A binder to this site on the DUF1027 domain-containing protein from Bacillales had to solve a problem of mixed chemistry. Aromatic and aliphatic side chains from the target's helices and strands lay among charged and polar ones. Covering nonpolar surface is generally favorable, but taking water away from a polar group is costly unless a new partner replaces it.

The target sequence was: MIKVGDKYFEMIEQYRDCFDEEQFANRYSEILDKYDFVVGDFGYEQLRLKGFYKDSNKKVEISKRFATIQDYLLEYCNFGCAYFILRRIPERELKKLRAQEEIEANASDKLHDVKIAPSLPSDQKQKDS

The starting design, a 63-residue minibinder, was: GDDDDDDFSDEDLEGLTPEELYELMEKNFGKFRKAMRQGNPRKARRLFRRAFRYYFRAIRKAA

The predicted pose of the binder on its target:
């Protein structure tokens, strides 16, 4: 998971191991905050960042939708220039990921506690059959 | 080789693990890069979309 400011990104695709977190952070601009995807490429030797919206956003130009990322790369990054594709992780999704990790960690800890202290309850709670 | 266009339906993908879907994604990105180098934009577009279909399926299953 990649962090810039208060935004988090997941790398979907990286060609030629070109991603450097410091370089990305230095090139990142708050103008990119509004996009759902960020593409980095080295078609002109220096890192270039470009934002794209998800396809479900019908309010934006088609040329700015993620479905055109391959056209952008074909035009500016042919012959195998290095690139990477990031997806911005929405806060809602981040909260779910953090909550799930906490649940799994707590479950593991509780299992250990049960095994370490294996005493049986001295009474069967109510309604013994 | 050729596209493997009839790879998987949505129902077929339901039975795959996130790890298997990530592997399919990476395979298709590899094919995308090759199609891009060969100047085959129709194939490149299809492979790119297919790779992202696997990606989005994988992250939904992992969530």
């Amino acid at each position: 998971m990649i962090k810039v400011g208060d935004k988090y990104f997941e790398m979907i695709e990286q060609y030629r191991d070109c991603f450097d977190e410091e370089q990305f952070a230095n090139r990142y601009s708050e103008i990119l905050d509004k996009y759902d995807f960020v593409v980095g490429d080295f078609g002109y030797e220096q890192l270039r960042l470009k934002g794209f919206y998800k396809d479900s956003n019908k309010k934006v130009e088609i040329s700015k939708r993620f479905a055109t990322i391959q056209d952008y790369l074909l035009e500016y990054c042919n012959f195998g220039c290095a690139y990477f594709i990031l997806r911005r992780i929405p806060e809602r999704e981040l909260k779910k990921l953090r909550a799930q990790e906490e649940i799994e960690a707590n479950a593991s800890d509780k299992l250990h506690d049960v095994k370490i202290a294996p005493s049986l309850p001295s009474d069967q709670k109510q309604k013994d059959s | 080789g050729d596209d493997d266009d009839d790879d998987f339906s949505d129902e077929d993908l339901e039975g795959l693990t996130p790890e298997e879907l990530y592997e399919l994604m990476e395979k298709n990105f590899g094919k995308f890069r090759k199609a891009m180098r060969q100047g085959n934009p129709r194939k490149a577009r299809r492979l790119f979309r297919r790779a992202f279909r696997y990606y989005f399926r994988a992250i939904r299953k992992a969530a």

Binding was never measured, and all structures and outcomes described here were computed predictions. Each mutant was compared with its parent, the best design up to that point, and its substitutions were carried forward only if it did better.

The first mutant, R45N+F52M, altered the binder's third helix. Arg45 had lain against target Gln70 and formed a salt bridge with Asp71, while Phe52 had touched target Ile12, Phe66 and Ile85. The predicted effect on binding, judged against the parent, was neutral. Asn45 hydrogen-bonded to target Gln70, perhaps offsetting the lost salt bridge, and Met52 still reached target Ile12 and Phe66.

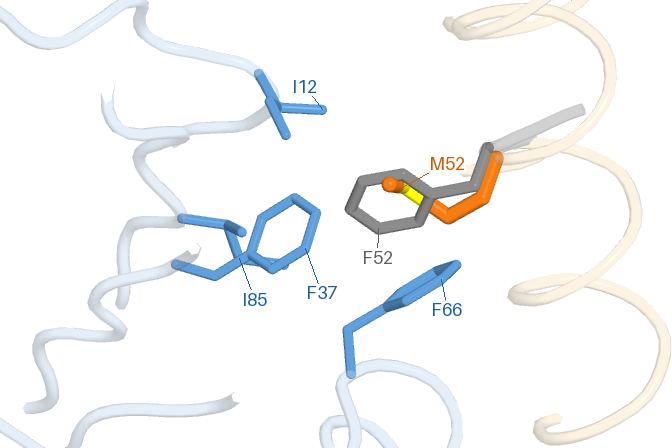
F52M is shown with the old side chain in gray, the new one in orange, and target Ile12, Phe37, Phe66 and Ile85 in blue. These views use one predicted model apiece and draw its polar contacts as dashes; only those that persist from model to model count as bonds in the text.

M36F+F48H replaced Met36, which rested on target Leu73 and Leu74 from the second helix, and Phe48, which projected from the third among target Phe66, Ile69, Gln70 and Ile85. The expected effect was weaker binding. The mutant could not be placed reliably on the target. A polar histidine may have suited those largely nonpolar surroundings poorly, but either substitution could have been responsible.

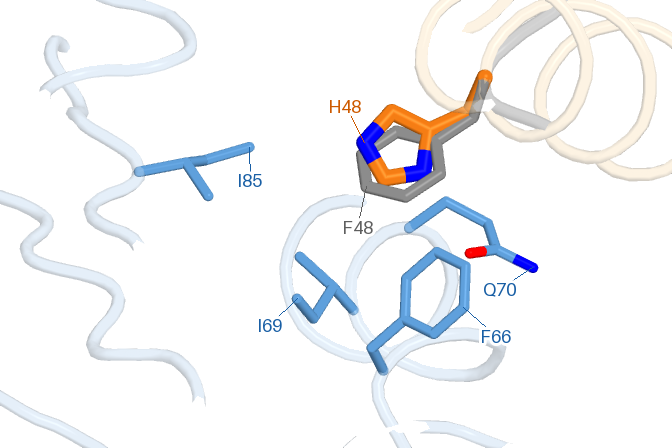
F48H is laid onto the parent's pose beside target Phe66, Ile69, Gln70 and Ile85.

F52I+F56M exchanged two rings on the third helix: Phe52, at target Ile12, Phe66 and Ile85, and Phe56, at target Phe37 and Phe66. The prediction classed this mutant as affinity-neutral. Both new residues touched only target Phe66, with which binder Phe48 lost contact, while binder Ile59 gained contact with target Arg87. Neither ring appeared essential.

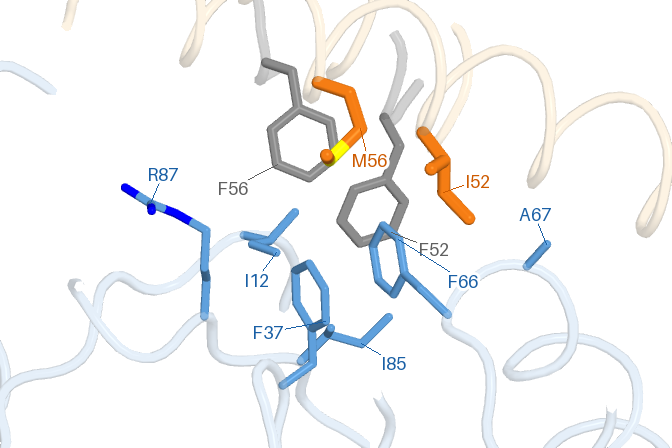
F52I+F56M appears with target Ile12, Phe37, Phe66, Ala67, Ile85 and Arg87.

F48G removed the side chain that lay among target Phe66, Ile69, Gln70 and Ile85. The mutant was predicted to bind less strongly. No dependable arrangement of the complex emerged, and glycine presumably left this hydrophobic patch uncovered.

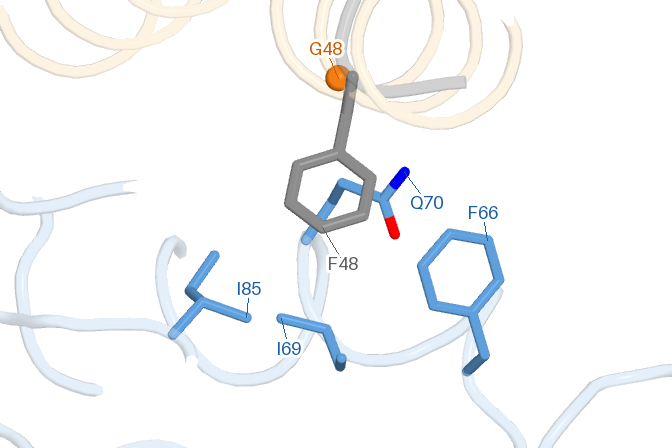
F48G appears with target Phe66, Ile69, Gln70 and Ile85.

R33H changed a second-helix arginine that paired with target Glu13 and leaned on Tyr15. So edited, the binder was expected to bind just as strongly. His33 gave up the salt bridge, kept target Tyr15, and both touched and hydrogen-bonded to target Tyr83. Any gain may have been canceled elsewhere: binder Glu26 came near the like-charged target Glu13, and binder Phe32 and Phe48 lost target Gln70 and Phe66, respectively.

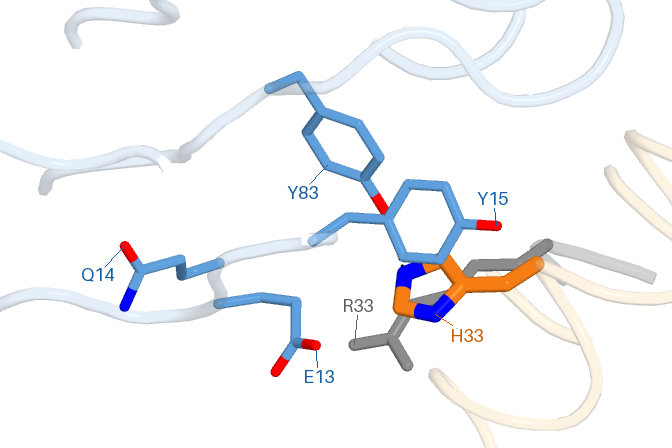
R33H is drawn beside target Glu13, Gln14, Tyr15 and Tyr83.

A44L enlarged a third-helix alanine that touched target Leu74. It left the design a weaker binder in the prediction. The binding geometry was uncertain, but a space that suited a methyl group may have been too tight for leucine.

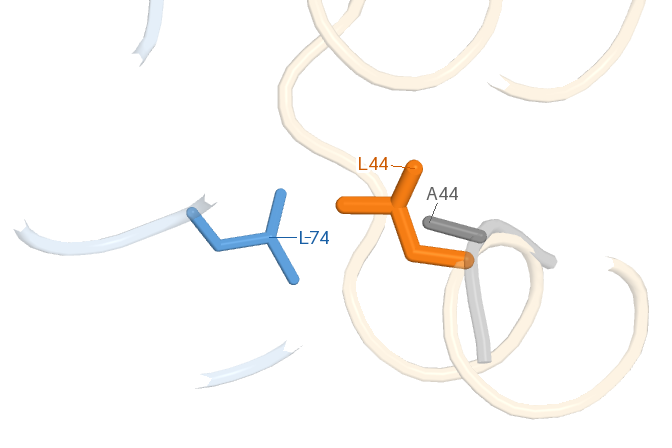
A44L is superimposed on the parent's pose next to target Leu74.

F29N put an amide in place of a second-helix ring that lay across target Ile12 and Glu13. The computed effect on binding was a reduction. The new contacts could not be assigned, although a small polar residue would plausibly cover this stretch of strand poorly.

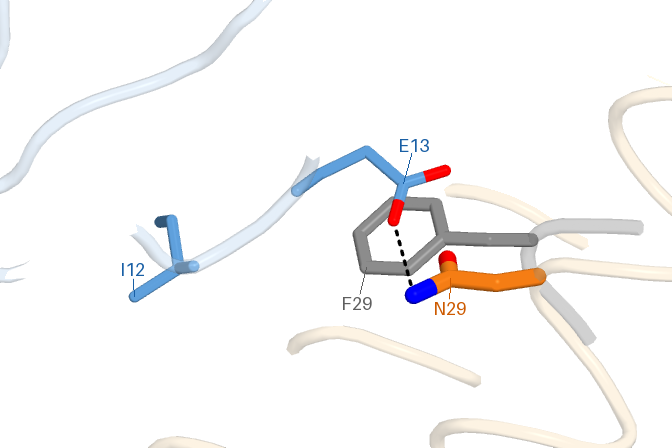
F29N appears with target Ile12 and Glu13.

F29M exchanged the same ring over target Ile12 and Glu13 for a flexible, nonpolar chain. The likely effect, as modelled, was that binding weakened. Again the binder had no well-defined placement, suggesting that hydrophobicity alone could not replace the flat, rigid ring.

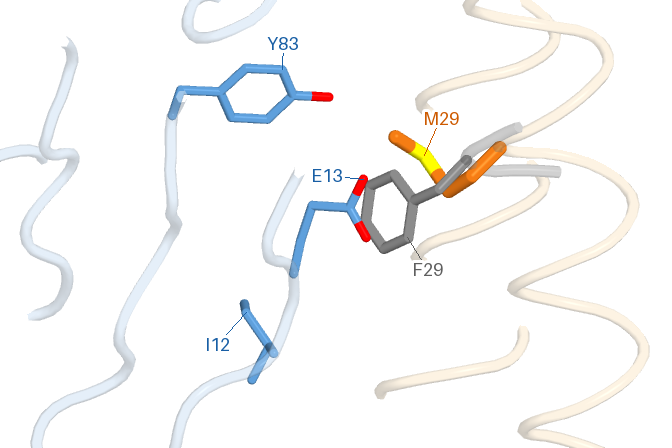
F29M appears with target Ile12, Glu13 and Tyr83.

R33N+F52I altered both contacting helices. Arg33 had engaged target Glu13 and Tyr15, and Phe52 target Ile12, Phe66 and Ile85. The mutant was classed by prediction as affinity-enhancing and became the parent. Asn33 lay against target Tyr15 and Tyr83, hydrogen-bonding to the latter, while Ile52 kept only target Phe66. Histidine had made the same contacts at position 33 without benefit, so the compact amide may have fitted with less disturbance to its neighbors, though this mutant alone could not apportion the credit.

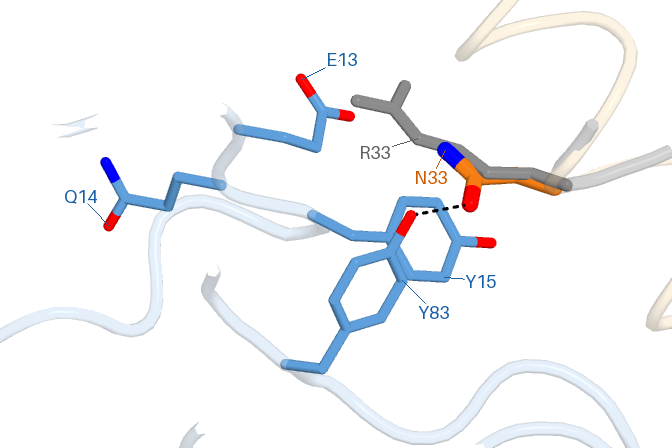
R33N is drawn beside target Glu13, Gln14, Tyr15 and Tyr83.

E20W+F56G replaced Glu20, a second-helix residue with no lasting target contact, and Phe56, which touched target Phe37 and Phe66. The mutant was predicted to bind about as strongly as its parent. Neither new residue engaged the target steadily, but binder Ile52 reached target Ala67. The ring at position 56 seemed to contribute little, unless other changes compensated for its loss.

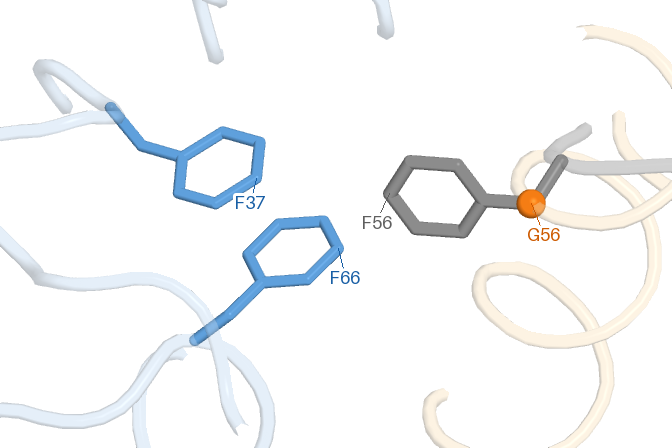
F56G appears with target Phe37 and Phe66.

F29L substituted a branched aliphatic group for the ring on target Ile12 and Glu13. With this substitution, the binder was expected to bind far less strongly. No trustworthy complex was obtained. As with methionine, the result suggested that shape mattered here as well as nonpolar character.

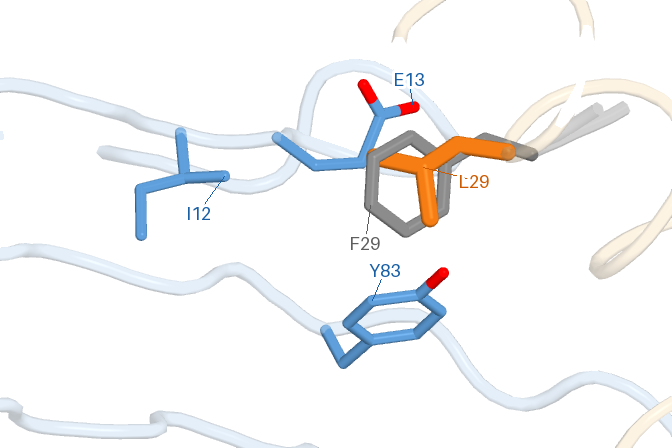
F29L appears with target Ile12, Glu13 and Tyr83.

E19K+Y55K introduced two lysines. Glu19, on the second helix, had no persistent partner on the target, whereas Tyr55, on the third, hydrogen-bonded to target Glu10 and Arg87 and rested on Ile12. The pair left the design a far weaker predicted binder, and its position on the target was unresolved. Loss of the tyrosine was the likelier cause, since its hydroxyl can both donate and accept hydrogen bonds while charged lysine only donates, but neither substitution was tested alone.

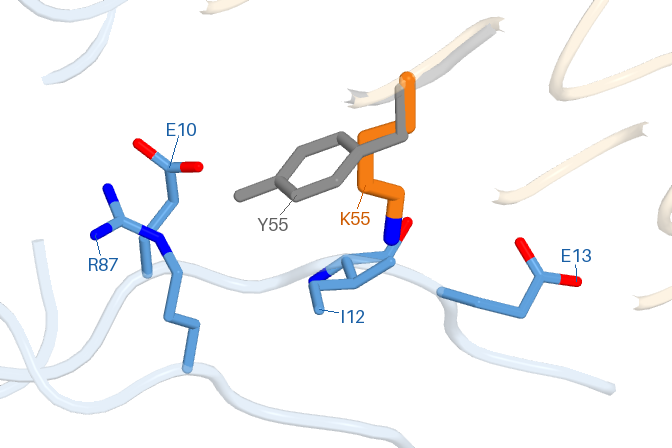
Y55K is laid onto the parent's pose near target Glu10, Ile12, Glu13 and Arg87.

N33R restored arginine where asparagine had touched target Tyr15 and hydrogen-bonded to Tyr83. Relative to the parent, the predicted effect on binding was a reduction. Arg33 regained its salt bridge with target Glu13 but lost Tyr83. Because binder Ile52 remained, this reversion isolated the benefit of Asn33, whose fit against the tyrosines was apparently worth more than the ion pair.

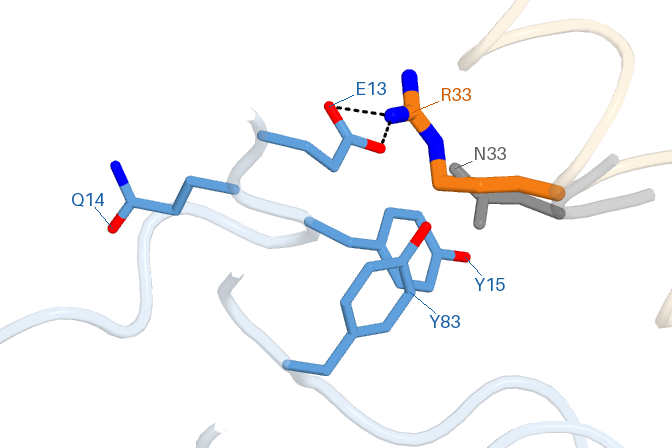
N33R is drawn beside target Glu13, Gln14, Tyr15 and Tyr83.

E19M+F29Y changed Glu19, which lacked stable target contacts, and added a hydroxyl to the ring on target Ile12 and Glu13. The expected effect was much weaker binding. No reliable contacts were available to explain it. The hydroxyl may have been crowded or buried without a partner, consistent with the sensitivity of position 29, although Met19 could also have contributed.

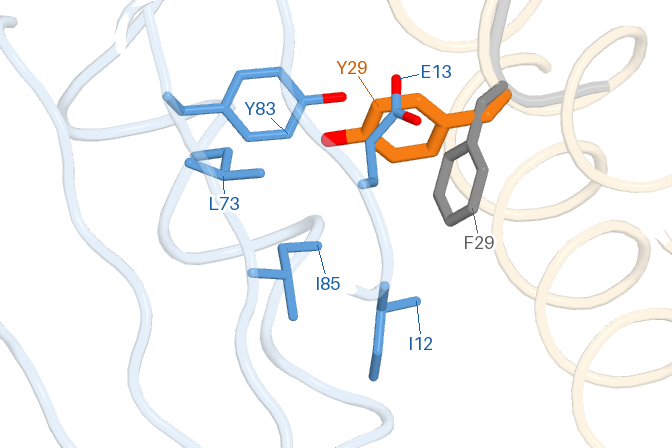
F29Y is superimposed on the parent's pose among target Ile12, Glu13, Leu73, Tyr83 and Ile85.

Y22R replaced a second-helix tyrosine that made no sustained contact with the target. Its computed classification was affinity-enhancing, and it became the parent. Arg22 formed a salt bridge with target Glu10. The long cationic side chain probably extended the interface at little cost to existing interactions.

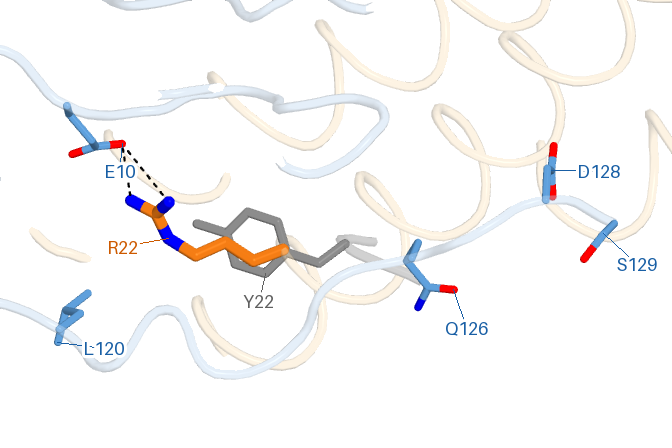
Y22R appears with target Glu10, Leu120, Gln126, Asp128 and Ser129.

F56M+A63Q changed Phe56, which lay on target Phe37 and Phe66, and the binder's terminal Ala63, which only grazed target Lys96. The mutant was predicted to bind more strongly, and both substitutions were retained. Met56 kept target Phe66, Gln63 hydrogen-bonded to target Glu93, and binder Ile52 gained target Ala67. The new hydrogen bond, the adjusted packing or both may have helped.

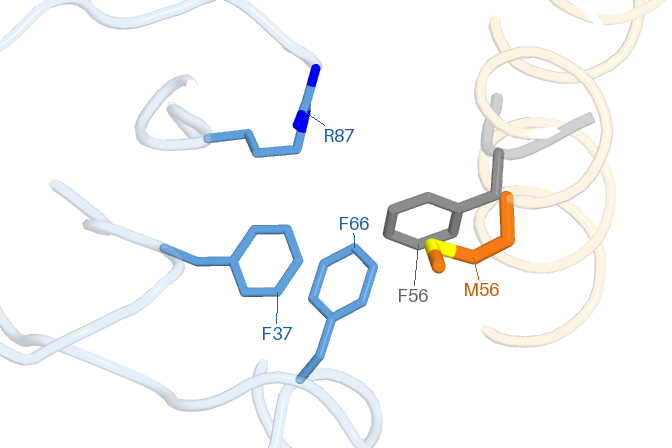
F56M appears with target Phe37, Phe66 and Arg87.

M36Y replaced a second-helix methionine that by then touched only target Leu73. It left the design a stronger binder in the model and was carried forward. Tyr36 lay against target Tyr15, Leu73, Leu74, Gly80 and Tyr83 and hydrogen-bonded to the backbone of Cys81. Binder Phe32 also gained target Tyr83, while binder Pro41 lost target Leu74. The ring probably filled a recess, with its hydroxyl anchored at the polar end. Phenylalanine here had lacked that hydroxyl, but its pairing with F48H prevented a direct comparison.

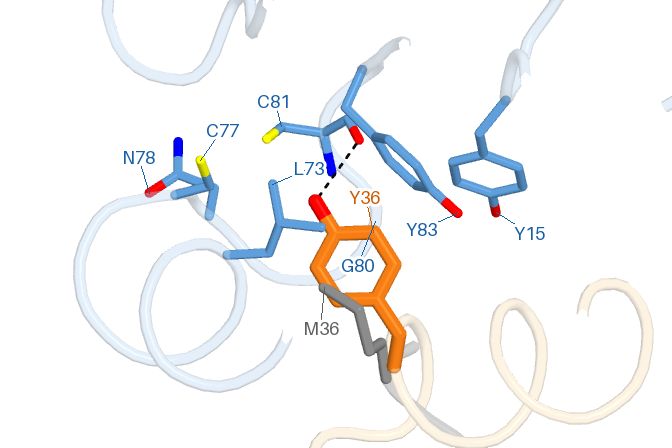
M36Y is drawn among target Tyr15, Leu73, Cys77, Asn78, Gly80, Cys81 and Tyr83.

G1S+I59V altered the binder's first residue, which had no regular target contact, and third-helix Ile59, which rested on target Arg87. So edited, the binder was expected to bind just as strongly. Ser1 found no steady partner, and Val59 preserved the contact with target Arg87, which probably explained the lack of change.

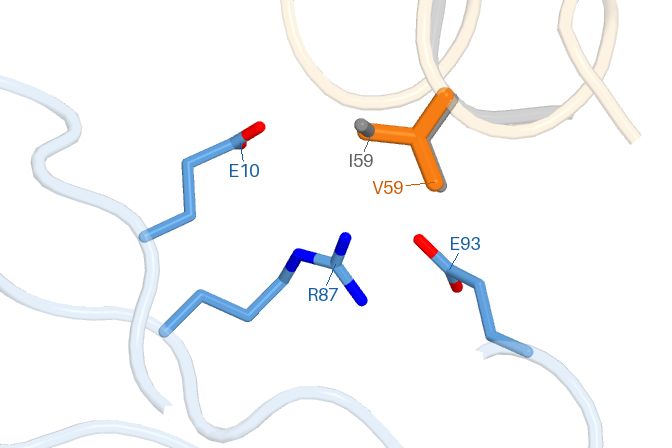
I59V appears with target Glu10, Arg87 and Glu93.

I59V alone shortened the same side chain beside target Arg87. It left the design an equally good predicted binder, and the parent was kept. Valine again maintained the contact, so the extra carbon of isoleucine seemed unimportant.

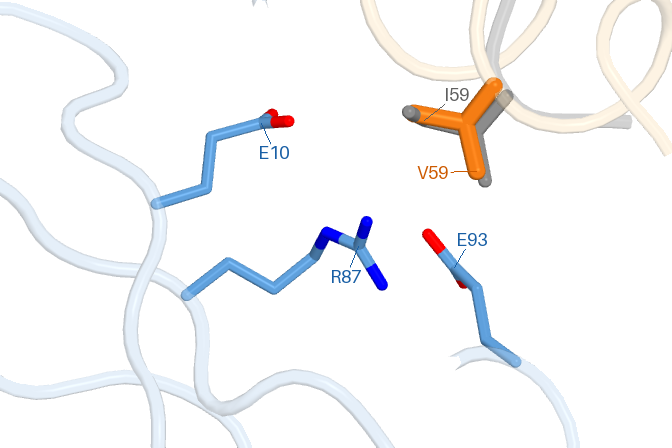
I59V is drawn beside target Glu10, Arg87 and Glu93.

The best design overall carried Y22R+R33N+M36Y+F52I+F56M+A63Q. It was predicted to bind far better than the starting design, and its interface was modelled with confidence.

Its sequence was: GDDDDDDFSDEDLEGLTPEELRELMEKNFGKFNKAYRQGNPRKARRLFRRAIRYYMRAIRKAQ

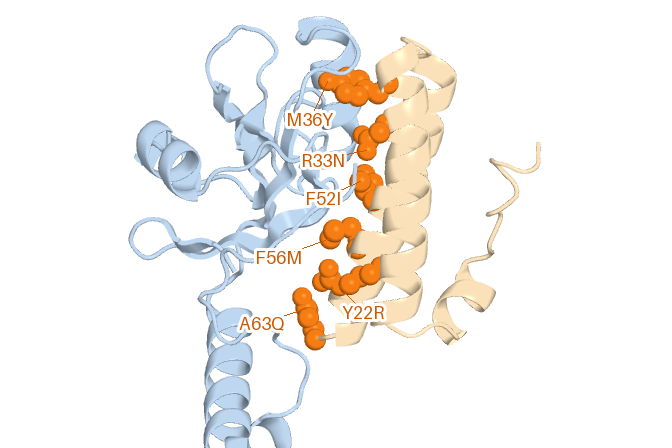
The final complex is shown with the target in pale blue, the binder in pale orange, and the side chains that differ from the start as orange spheres.

Taken together, the predictions favored an aromatic core presented by two binder helices. Phe29 covered target Ile12 and Glu13, Phe48 occupied the patch around target Phe66, Ile69 and Ile85, and Tyr36 combined broad packing with a hydrogen bond to the target backbone. Tyr55, linking target Glu10 and Arg87, probably belonged to this group, although the evidence came from a double mutant. Around the core, the predictions favored a small amide at position 33 against target Tyr15 and Tyr83, and an arginine at position 22 within reach of target Glu10.

Binder positions 52, 56 and 59 were more permissive, and medium-sized nonpolar side chains sufficed there. The value of binder Gln63 remained uncertain, since its hydrogen bond was not among the final contacts. The predictions argued against replacing binder Phe29, even with another hydrophobic residue, against removing the ring at position 48, and against leucine's bulk at position 44. With less certainty, they also argued against trading binder Tyr55 for a positive charge.